# Editing a nanobody against a Bacteroidales XRE family regulator

The target is an XRE family transcriptional regulator from Bacteroidales, possibly just one domain of it: MKFCDYIRQHRESLGLAQKELAEVLSVDVPMYSRYERGQRPLKEEHIPILASKLKVDCGELRKMWIADKVLSVVNEEEDASDILNIVAENINDGKKSDYGN

The starting binder is a 120-residue nanobody: EVQLAESGGGLVEPGGSLRLSCAASGRTSSIFISGWGRQAPGKQRELVATISSRGIAYYVDSVKGRFTISRDNAKNTVYLQMNSLKPEDTAVYYCNALYFSSSFHFALSWGQGTQVTVSS

Predicted structure:
């Protein structure tokens, strides 16, 4: 599922209307609907506000939002898995994960 | 993928307590958020509580102050301590986990559910 799908499902699980989220983000309901449908990306400043309203950890929500952006870049590539593994290896540079395979 | 198994449900009198457990297996290190939902007869499933991988917990208003969500990382287990139980807490309780799958997608797993009955 995409980040926008998680946001929608979580809002629904709380019984919140889209207008309640639109109000806290200071956008109109049609704009909020676009965020939930993945037709417009959420902004970084929205994440803490959403986390508070949706009763989820802000740090985890931010990680998911960033991961979703990375996935949108690489998922059109034939080598998406390989690309992501290369990135992961370079972040964890002190580890020999290729060797342990 | 993450597999989840609930236990600890049962019959309890009003004012009583139960502790639910949710044991996770599989890709447990990739879990971002764990949680509990419940579904009462004839109602939609509703959120109860969430806990992040860092231990940050949130509760819906109807259970705040009565329920406590916690985790034991060594056992890959999330708990729901339910105190001061009321008849309206009667439901099937499901745990869930939001995680990053090995196919590079977000995934939400649910357990099979455990029945909690609070007799009036």
């Amino acid at each position: 599922m995409k980040f926008c799908d998680y946001i929608r499902q979580h809002r629904e699980s709380l019984g919140l209307a889209q207008k309640e989220l639109a109000e806290v983000l200071s956008v109109d309901v049609p704009m909020y609907s676009r965020y939930e449908r993945g037709q417009r990306p959420l902004k970084e400043e929205h994440i803490p506000i959403l986390a508070s309203k949706l009763k989820v950890d802000c740090g985890e929500l931010r990680k998911m939002w960033i991961a979703d952006k990375v996935l949108s870049v690489v998922n059109e590539e034939e080598d998406a898995s390989d690309i992501l593994n290369i990135v992961a290896e370079n972040i964890n540079d002190g580890k020999k994960s290729d060797y342990g395979n | 993928e993450v597999q989840l198994a609930e236990s600890g449900g049962g019959l309890v009198e009003p004012g009583g307590s139960l502790r639910l457990s949710c044991a996770a297996s599989g890709r447990t290190s990739s879990i971002f958020i764990s949680g509990w939902g419940r579904q009462a007869p004839g109602k939609q499933r509703e959120l109860v509580a969430t806990i992040s991988s860092r231990g940050i917990a949130y509760y819906v208003d109807s259970v705040k102050g009565r329920f406590t969500i916690s985790r034991d990382n060594a056992k890959n287990t999330v708990y729901l301590q339910m105190n001061s139980l009321k008849p309206e807490d009667t439901a099937v309780y499901y745990c869930n986990a939001l995680y990053f799958s090995s196919s590079f997608h977000f995934a939400l797993s649910w357990g099979q559910g455990t029945q909690v009955t609070v007799s009036s």

The site takes in the target's N-terminus and first helix, the K55 to D57 loop, and the helical surface from E60 to L84. Nanobody numbering is sequential, not Kabat or IMGT. All structures and binding outcomes here are computed, not measured. Each mutant is built on, and compared with, the best design so far, called the baseline.

## CDR2 and the target's K55 to D57 loop

The first mutant is Y58G, at a CDR2 tyrosine that lies against target K55, V56 and D57. Predicted binding is weaker, and no reliable complex emerges. Glycine removes the ring and loosens the backbone, probably leaving this loop poorly covered.

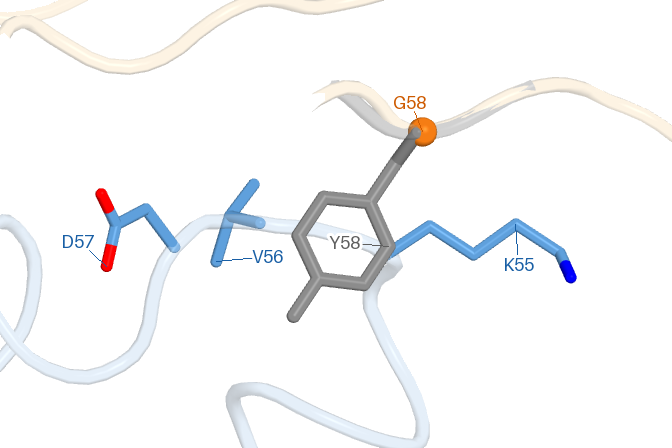
Y58G on the baseline pose by target K55, V56 and D57, with the old side chain in gray, the new in orange and target residues in blue. Each close-up shows one of several predicted models, with close polar atoms joined by dashes; the text counts only contacts that most of the models share.

T50V changes a CDR2 threonine that hydrogen bonds to the backbone of target K55. The calculation disfavors it and cannot place the nanobody with confidence. Valine has nearly the same shape but no hydroxyl, so the missing hydrogen bond is the likely cause.

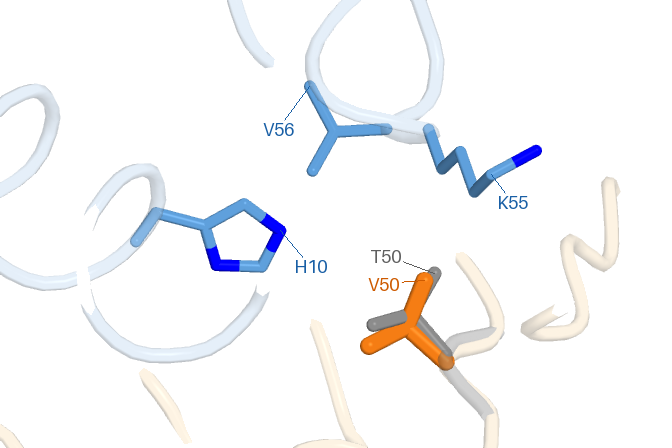
T50V on the baseline pose, with target H10, K55 and V56.

S52N/Y58N/L108F alters the serine that hydrogen bonds to target D57, the tyrosine over the loop, and a CDR3 leucine resting on target M1. It is expected to be a weaker binder, with no dependable pose. Losing Y58 could be enough, but the three edits can't be separated.

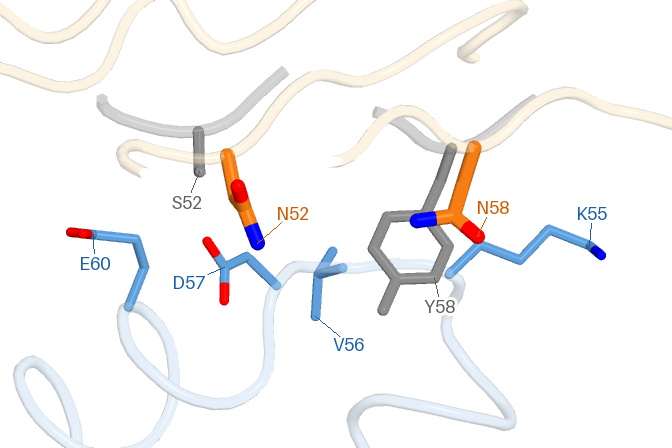
Y58N and S52N on the baseline pose, with target K55, V56, D57 and E60.

In I56V/Y58D/L98P, the tyrosine changes along with I56, which touches target D57, and CDR3's L98, which sits against target Y6 and M64. Predicted affinity is lower and the binding mode is uncertain. Aspartate may be repelled by target D57, and proline may distort the base of CDR3.

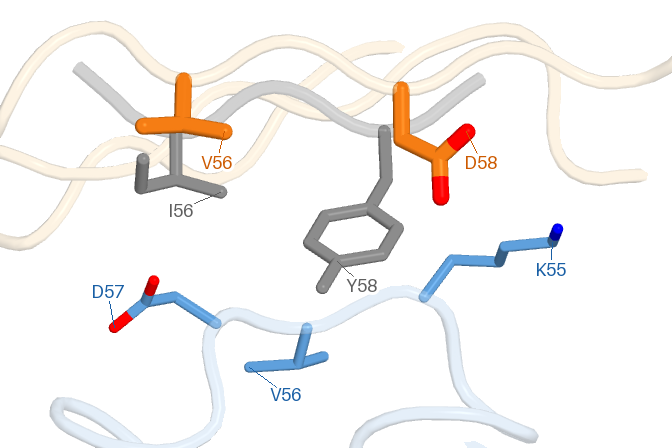
Y58D and I56V, with target K55, V56 and D57.

Y59D replaces a tyrosine that only grazes target K55. The edit is predicted to be helpful and joins the baseline. The aspartate also makes little contact, and binder S53 loses its hydrogen bond to target E60, so the contacts don't explain the gain. Longer-range attraction to the lysine is one possibility.

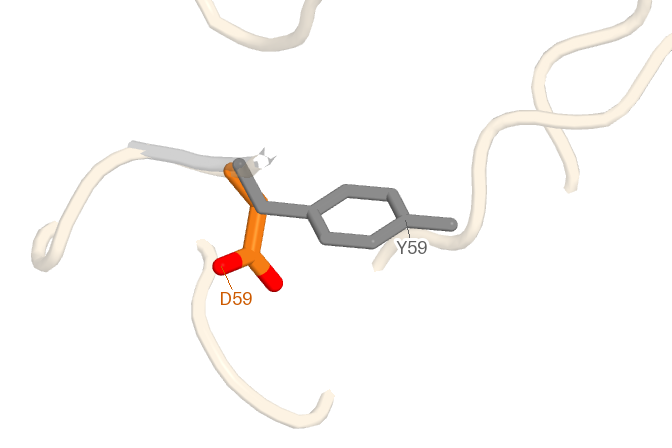
Y59D, with no target residue close enough to be drawn.

Y58T/D59Y/L108F reverses that edit, replaces the ring on target K55 and V56, and enlarges a leucine that now just brushes target M1 and Q9. Predicted binding is much weaker, without a credible pose. The blame may be shared, though every mutant lacking Y58 has lost ground.

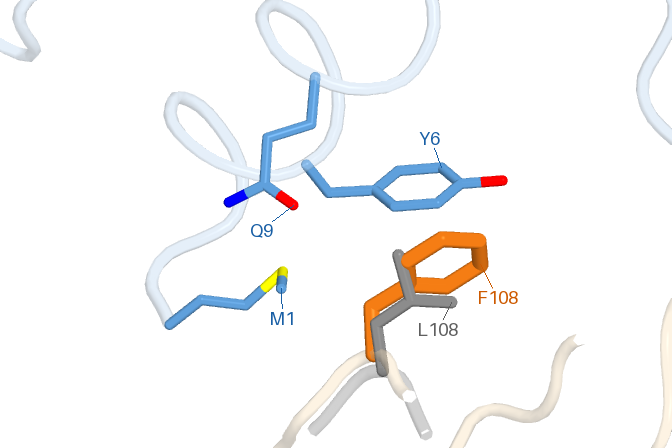
L108F on the baseline pose, with target M1, Y6 and Q9.

## CDR3 along the target's N-terminus and helices

L98I swaps the leucine against target Y6 and M64 for its isomer. Predicted affinity is higher, so the baseline now carries Y59D/L98I. Isoleucine keeps both partners, and binder F106 gains contact with target K2. Beta-branched residues suit extended backbone, so it may steady CDR3 while still covering this hydrophobic patch.

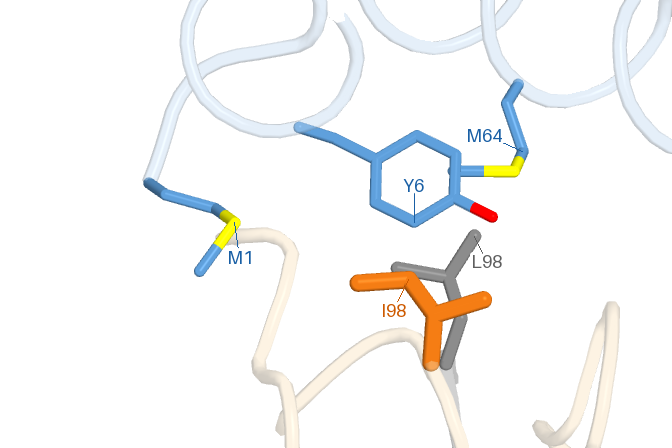
L98I, with target M1, Y6 and M64.

Next is L108F alone, at the leucine touching target M1. This mutant is expected to be a weaker binder. The ring keeps M1 and reaches target Y6, but binder R54, over in CDR2, loses its salt bridge to target E60. The added bulk may shift the whole nanobody slightly.

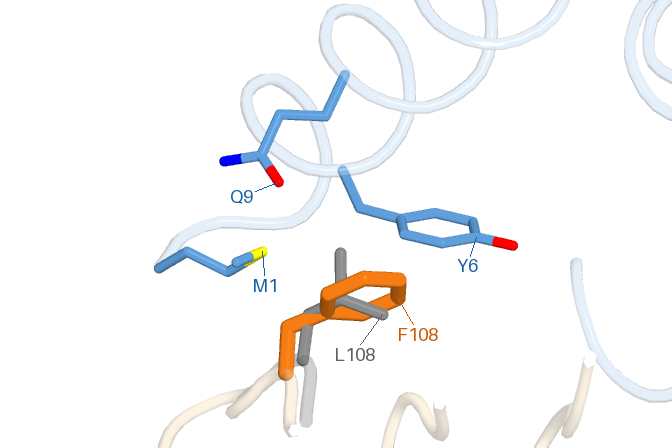
L108F, with target M1, Y6 and Q9.

F106Y adds a hydroxyl to a ring that contacts target M1, K2, F3, M64 and D68, at a residue whose backbone pairs with that of M1. It is predicted to be harmful. Tyrosine keeps the pairing and hydrogen bonds to the target M64 backbone, but loses D68, while binder K64 ends up near the like-charged target K55. The new bond may not repay the cost of burying a hydroxyl.

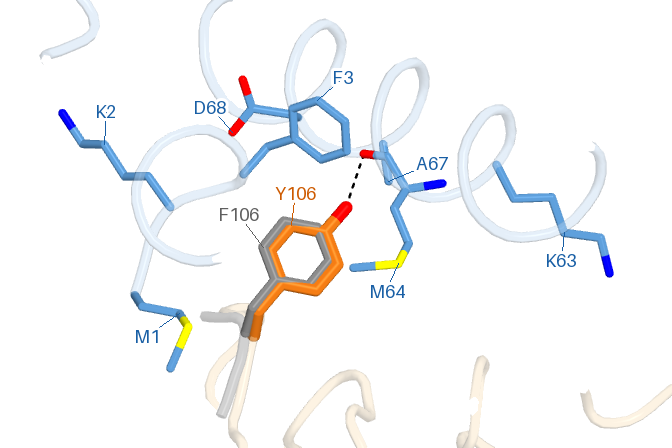
F106Y, with target M1, K2, F3, K63, M64, A67 and D68.

F104L shrinks a ring that, in this baseline, only skims target L71 and S81. Predicted binding is about the same, and the edit is not kept. Leucine lightly touches target L71 and A80, so one loose hydrophobic contact seems to replace another. Binder K64 again nears target K55, which suggests that this approach alone costs little.

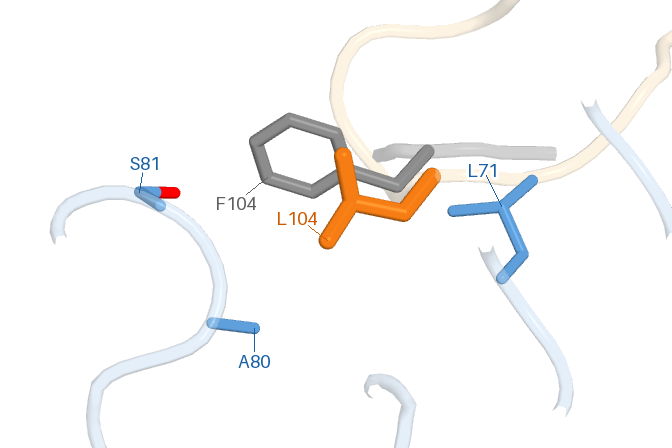
F104L, with target L71, A80 and S81.

## Around target E60, M64 and the neighboring surface

S53T adds a methyl to a CDR2 serine in marginal contact with target E60. It is predicted to be harmless but no improvement, so serine stays. Threonine is just as marginal, and the same two lysines draw close. There appears to be room for the methyl but little for it to touch.

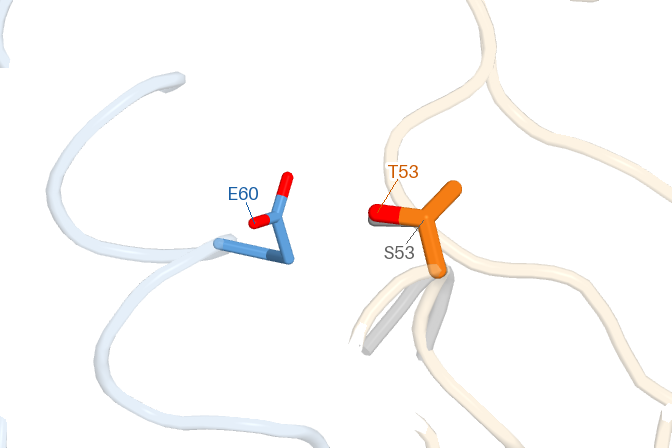
S53T, with target E60.

I33A/S53A/I56A trims that serine, the CDR1 isoleucine on target V56 and E60, and the CDR2 isoleucine on target D57. Predicted affinity is far lower, and the pose becomes unreliable. Shortening all three probably hollows out the contact around the acidic patch, though no single edit can be blamed.

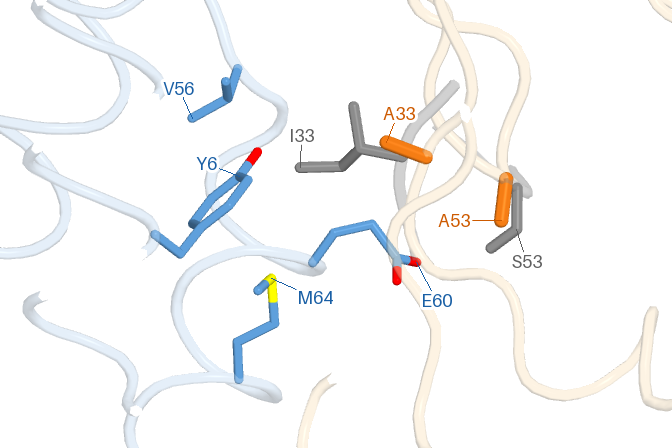
I33A and S53A, with target Y6, V56, E60 and M64.

F32N/I56R/F104I changes the CDR1 ring on target M64, the isoleucine on target D57, and the ring skimming target L71 and S81. The calculation strongly disfavors it and finds no trustworthy complex. Asparagine is a poor partner for methionine, which makes F32N a suspect. Any attraction between the new arginine and D57 doesn't rescue the combination.

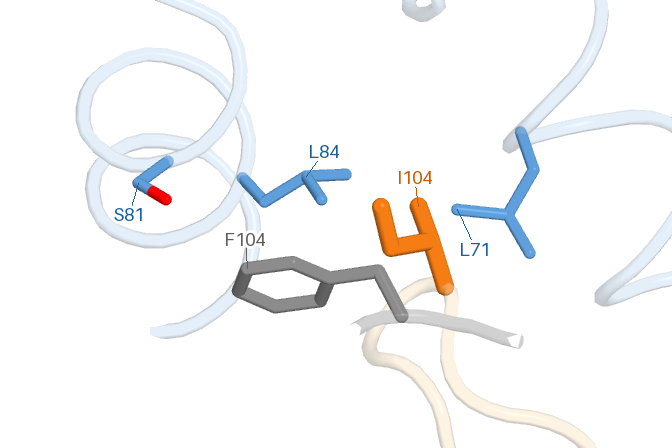
F104I on the baseline pose, with target L71, S81 and L84.

## The target's first helix, K55 loop and L71 patch

L108Y puts a tyrosine in place of the leucine on target M1. Predicted binding is weaker. The ring contacts target M1, Y6 and Q9, and binder S53 regains its bond to target E60, but binder L47 slips off target H10 and the R54 salt bridge to E60 is lost. Both aromatics tried alone here add local contact and break that bridge, which suggests they are too large for the pose.

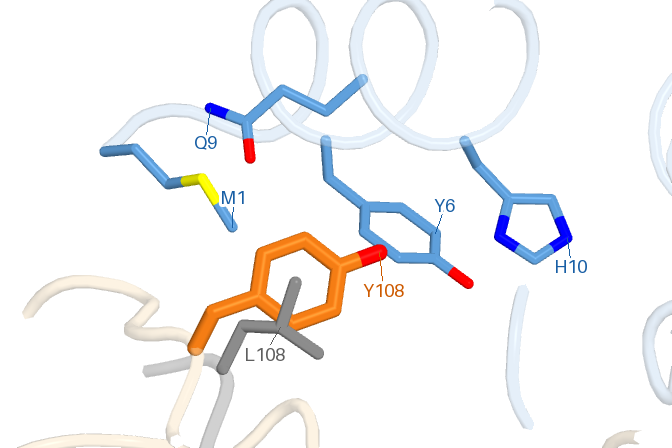
L108Y, with target M1, Y6, Q9 and H10.

T50V returns on the Y59D/L98I baseline, where the threonine still hydrogen bonds to the target K55 backbone. The mutant is expected to be a much weaker binder, again with no convincing pose. The gains elsewhere apparently can't make up for the hydroxyl.

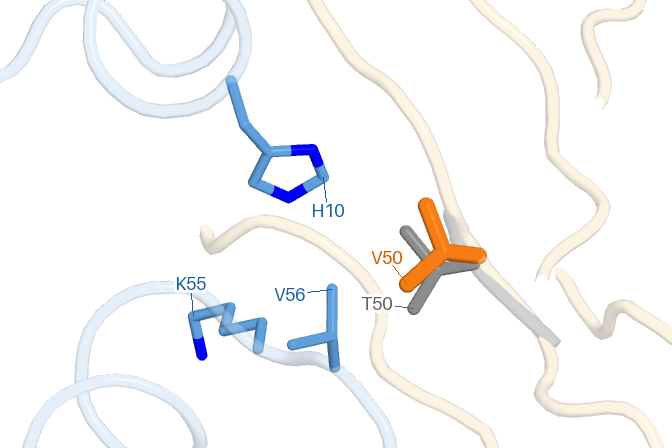
T50V on the baseline pose, with target H10, K55 and V56.

I56V/F100L/A107E shortens the isoleucine on target D57, replaces a CDR3 ring on target L71, and puts a charge on an alanine with no steady contact. The calculation favors it, and all three edits enter the baseline. Valine still touches D57, while L100 only grazes L71 and E107 only grazes target M1. Binder F104 now settles on L71 and its backbone hydrogen bonds to target N75, and binder S53 bonds to target E60 again. The smaller residue at 100 may make room for F104, but no mutant isolates that effect.

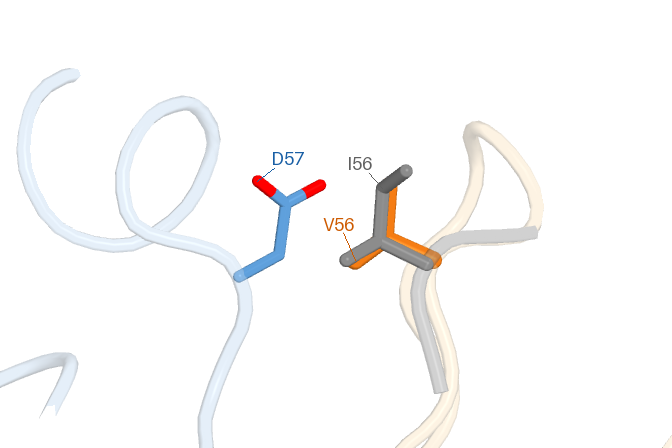
I56V, with target D57.

F32N/S34M/I98P changes the ring on target M64, a CDR1 serine with no steady contact, and the isoleucine on target Y6 and M64. It is predicted to be very harmful, and the placement can't be trusted. Replacing both hydrophobic residues probably exposes M64, and proline may also disrupt the strand leading into CDR3.

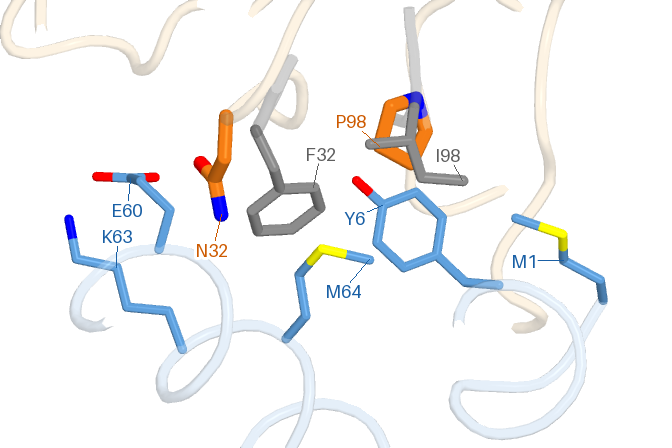
I98P and F32N, with target M1, Y6, E60, K63 and M64.

T50S removes the methyl from a threonine that now touches target V56 as well as bonding to the target K55 backbone. Predicted affinity is lower. Serine keeps the hydrogen bond but loses V56, binder F104 loses its bond to target N75, and binder K64 approaches target K55. Together with T50V, this suggests that the position uses both threonine's hydroxyl and its methyl.

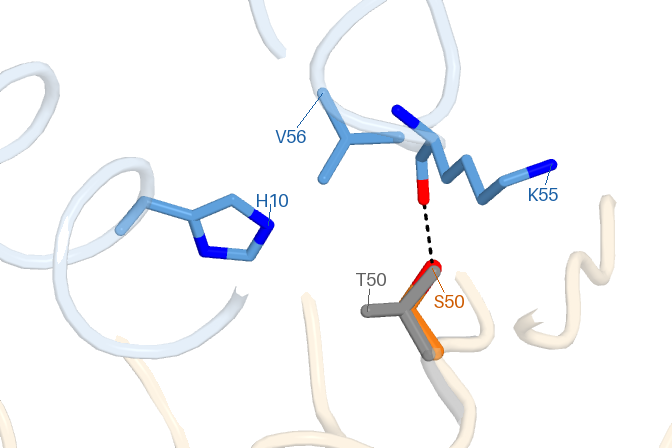
T50S, with target H10, K55 and V56.

## The whole interface

The best design carries I56V/Y59D/L98I/F100L/A107E. Its modelled interface is confident, and its predicted binding is far stronger than that of the starting nanobody.

Its sequence is: EVQLAESGGGLVEPGGSLRLSCAASGRTSSIFISGWGRQAPGKQRELVATISSRGVAYDVDSVKGRFTISRDNAKNTVYLQMNSLKPEDTAVYYCNAIYLSSSFHFELSWGQGTQVTVSS

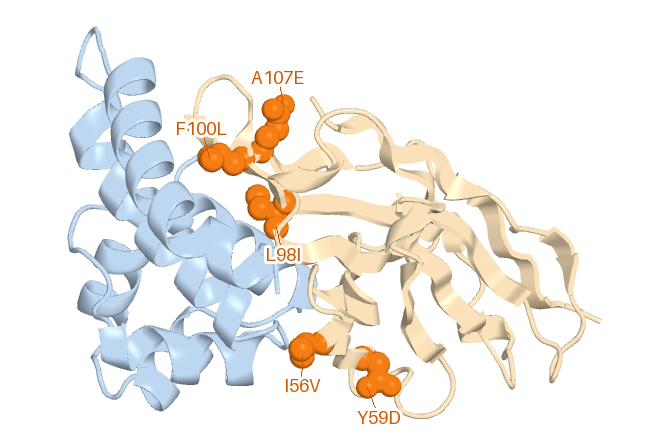
The final complex, with the target in pale blue, the binder in pale orange and side chains that differ from the start as orange spheres.

At the target's K55 to D57 loop, the predictions favor threonine at binder position 50 and a retained tyrosine at 58. Aspartate is preferred to tyrosine at 59, and valine at 56 works as part of a combination. Binder S52, S53 and R54 meet target D57 and E60 with hydroxyls and positive charge. Framework L47 rests on target H10, S13 and L14, and binder D61 pairs with target K55, though neither was varied.

Across the target's N-terminus and helices, the predictions favor hydrophobic side chains of the right size: isoleucine at 98, phenylalanine at 106 and leucine at 108. The best design also keeps F32 on target M64 and I33 on target V56 and E60, and pairs L100 with F104 near target L71.

The calculations argue against removing the ring at 58, dropping either the hydroxyl or the methyl at 50, adding a hydroxyl at 106, and placing phenylalanine or tyrosine at 108. Proline at 98, asparagine at 32 and alanine at 33 appear only in disfavored combinations, so the case against each is less direct.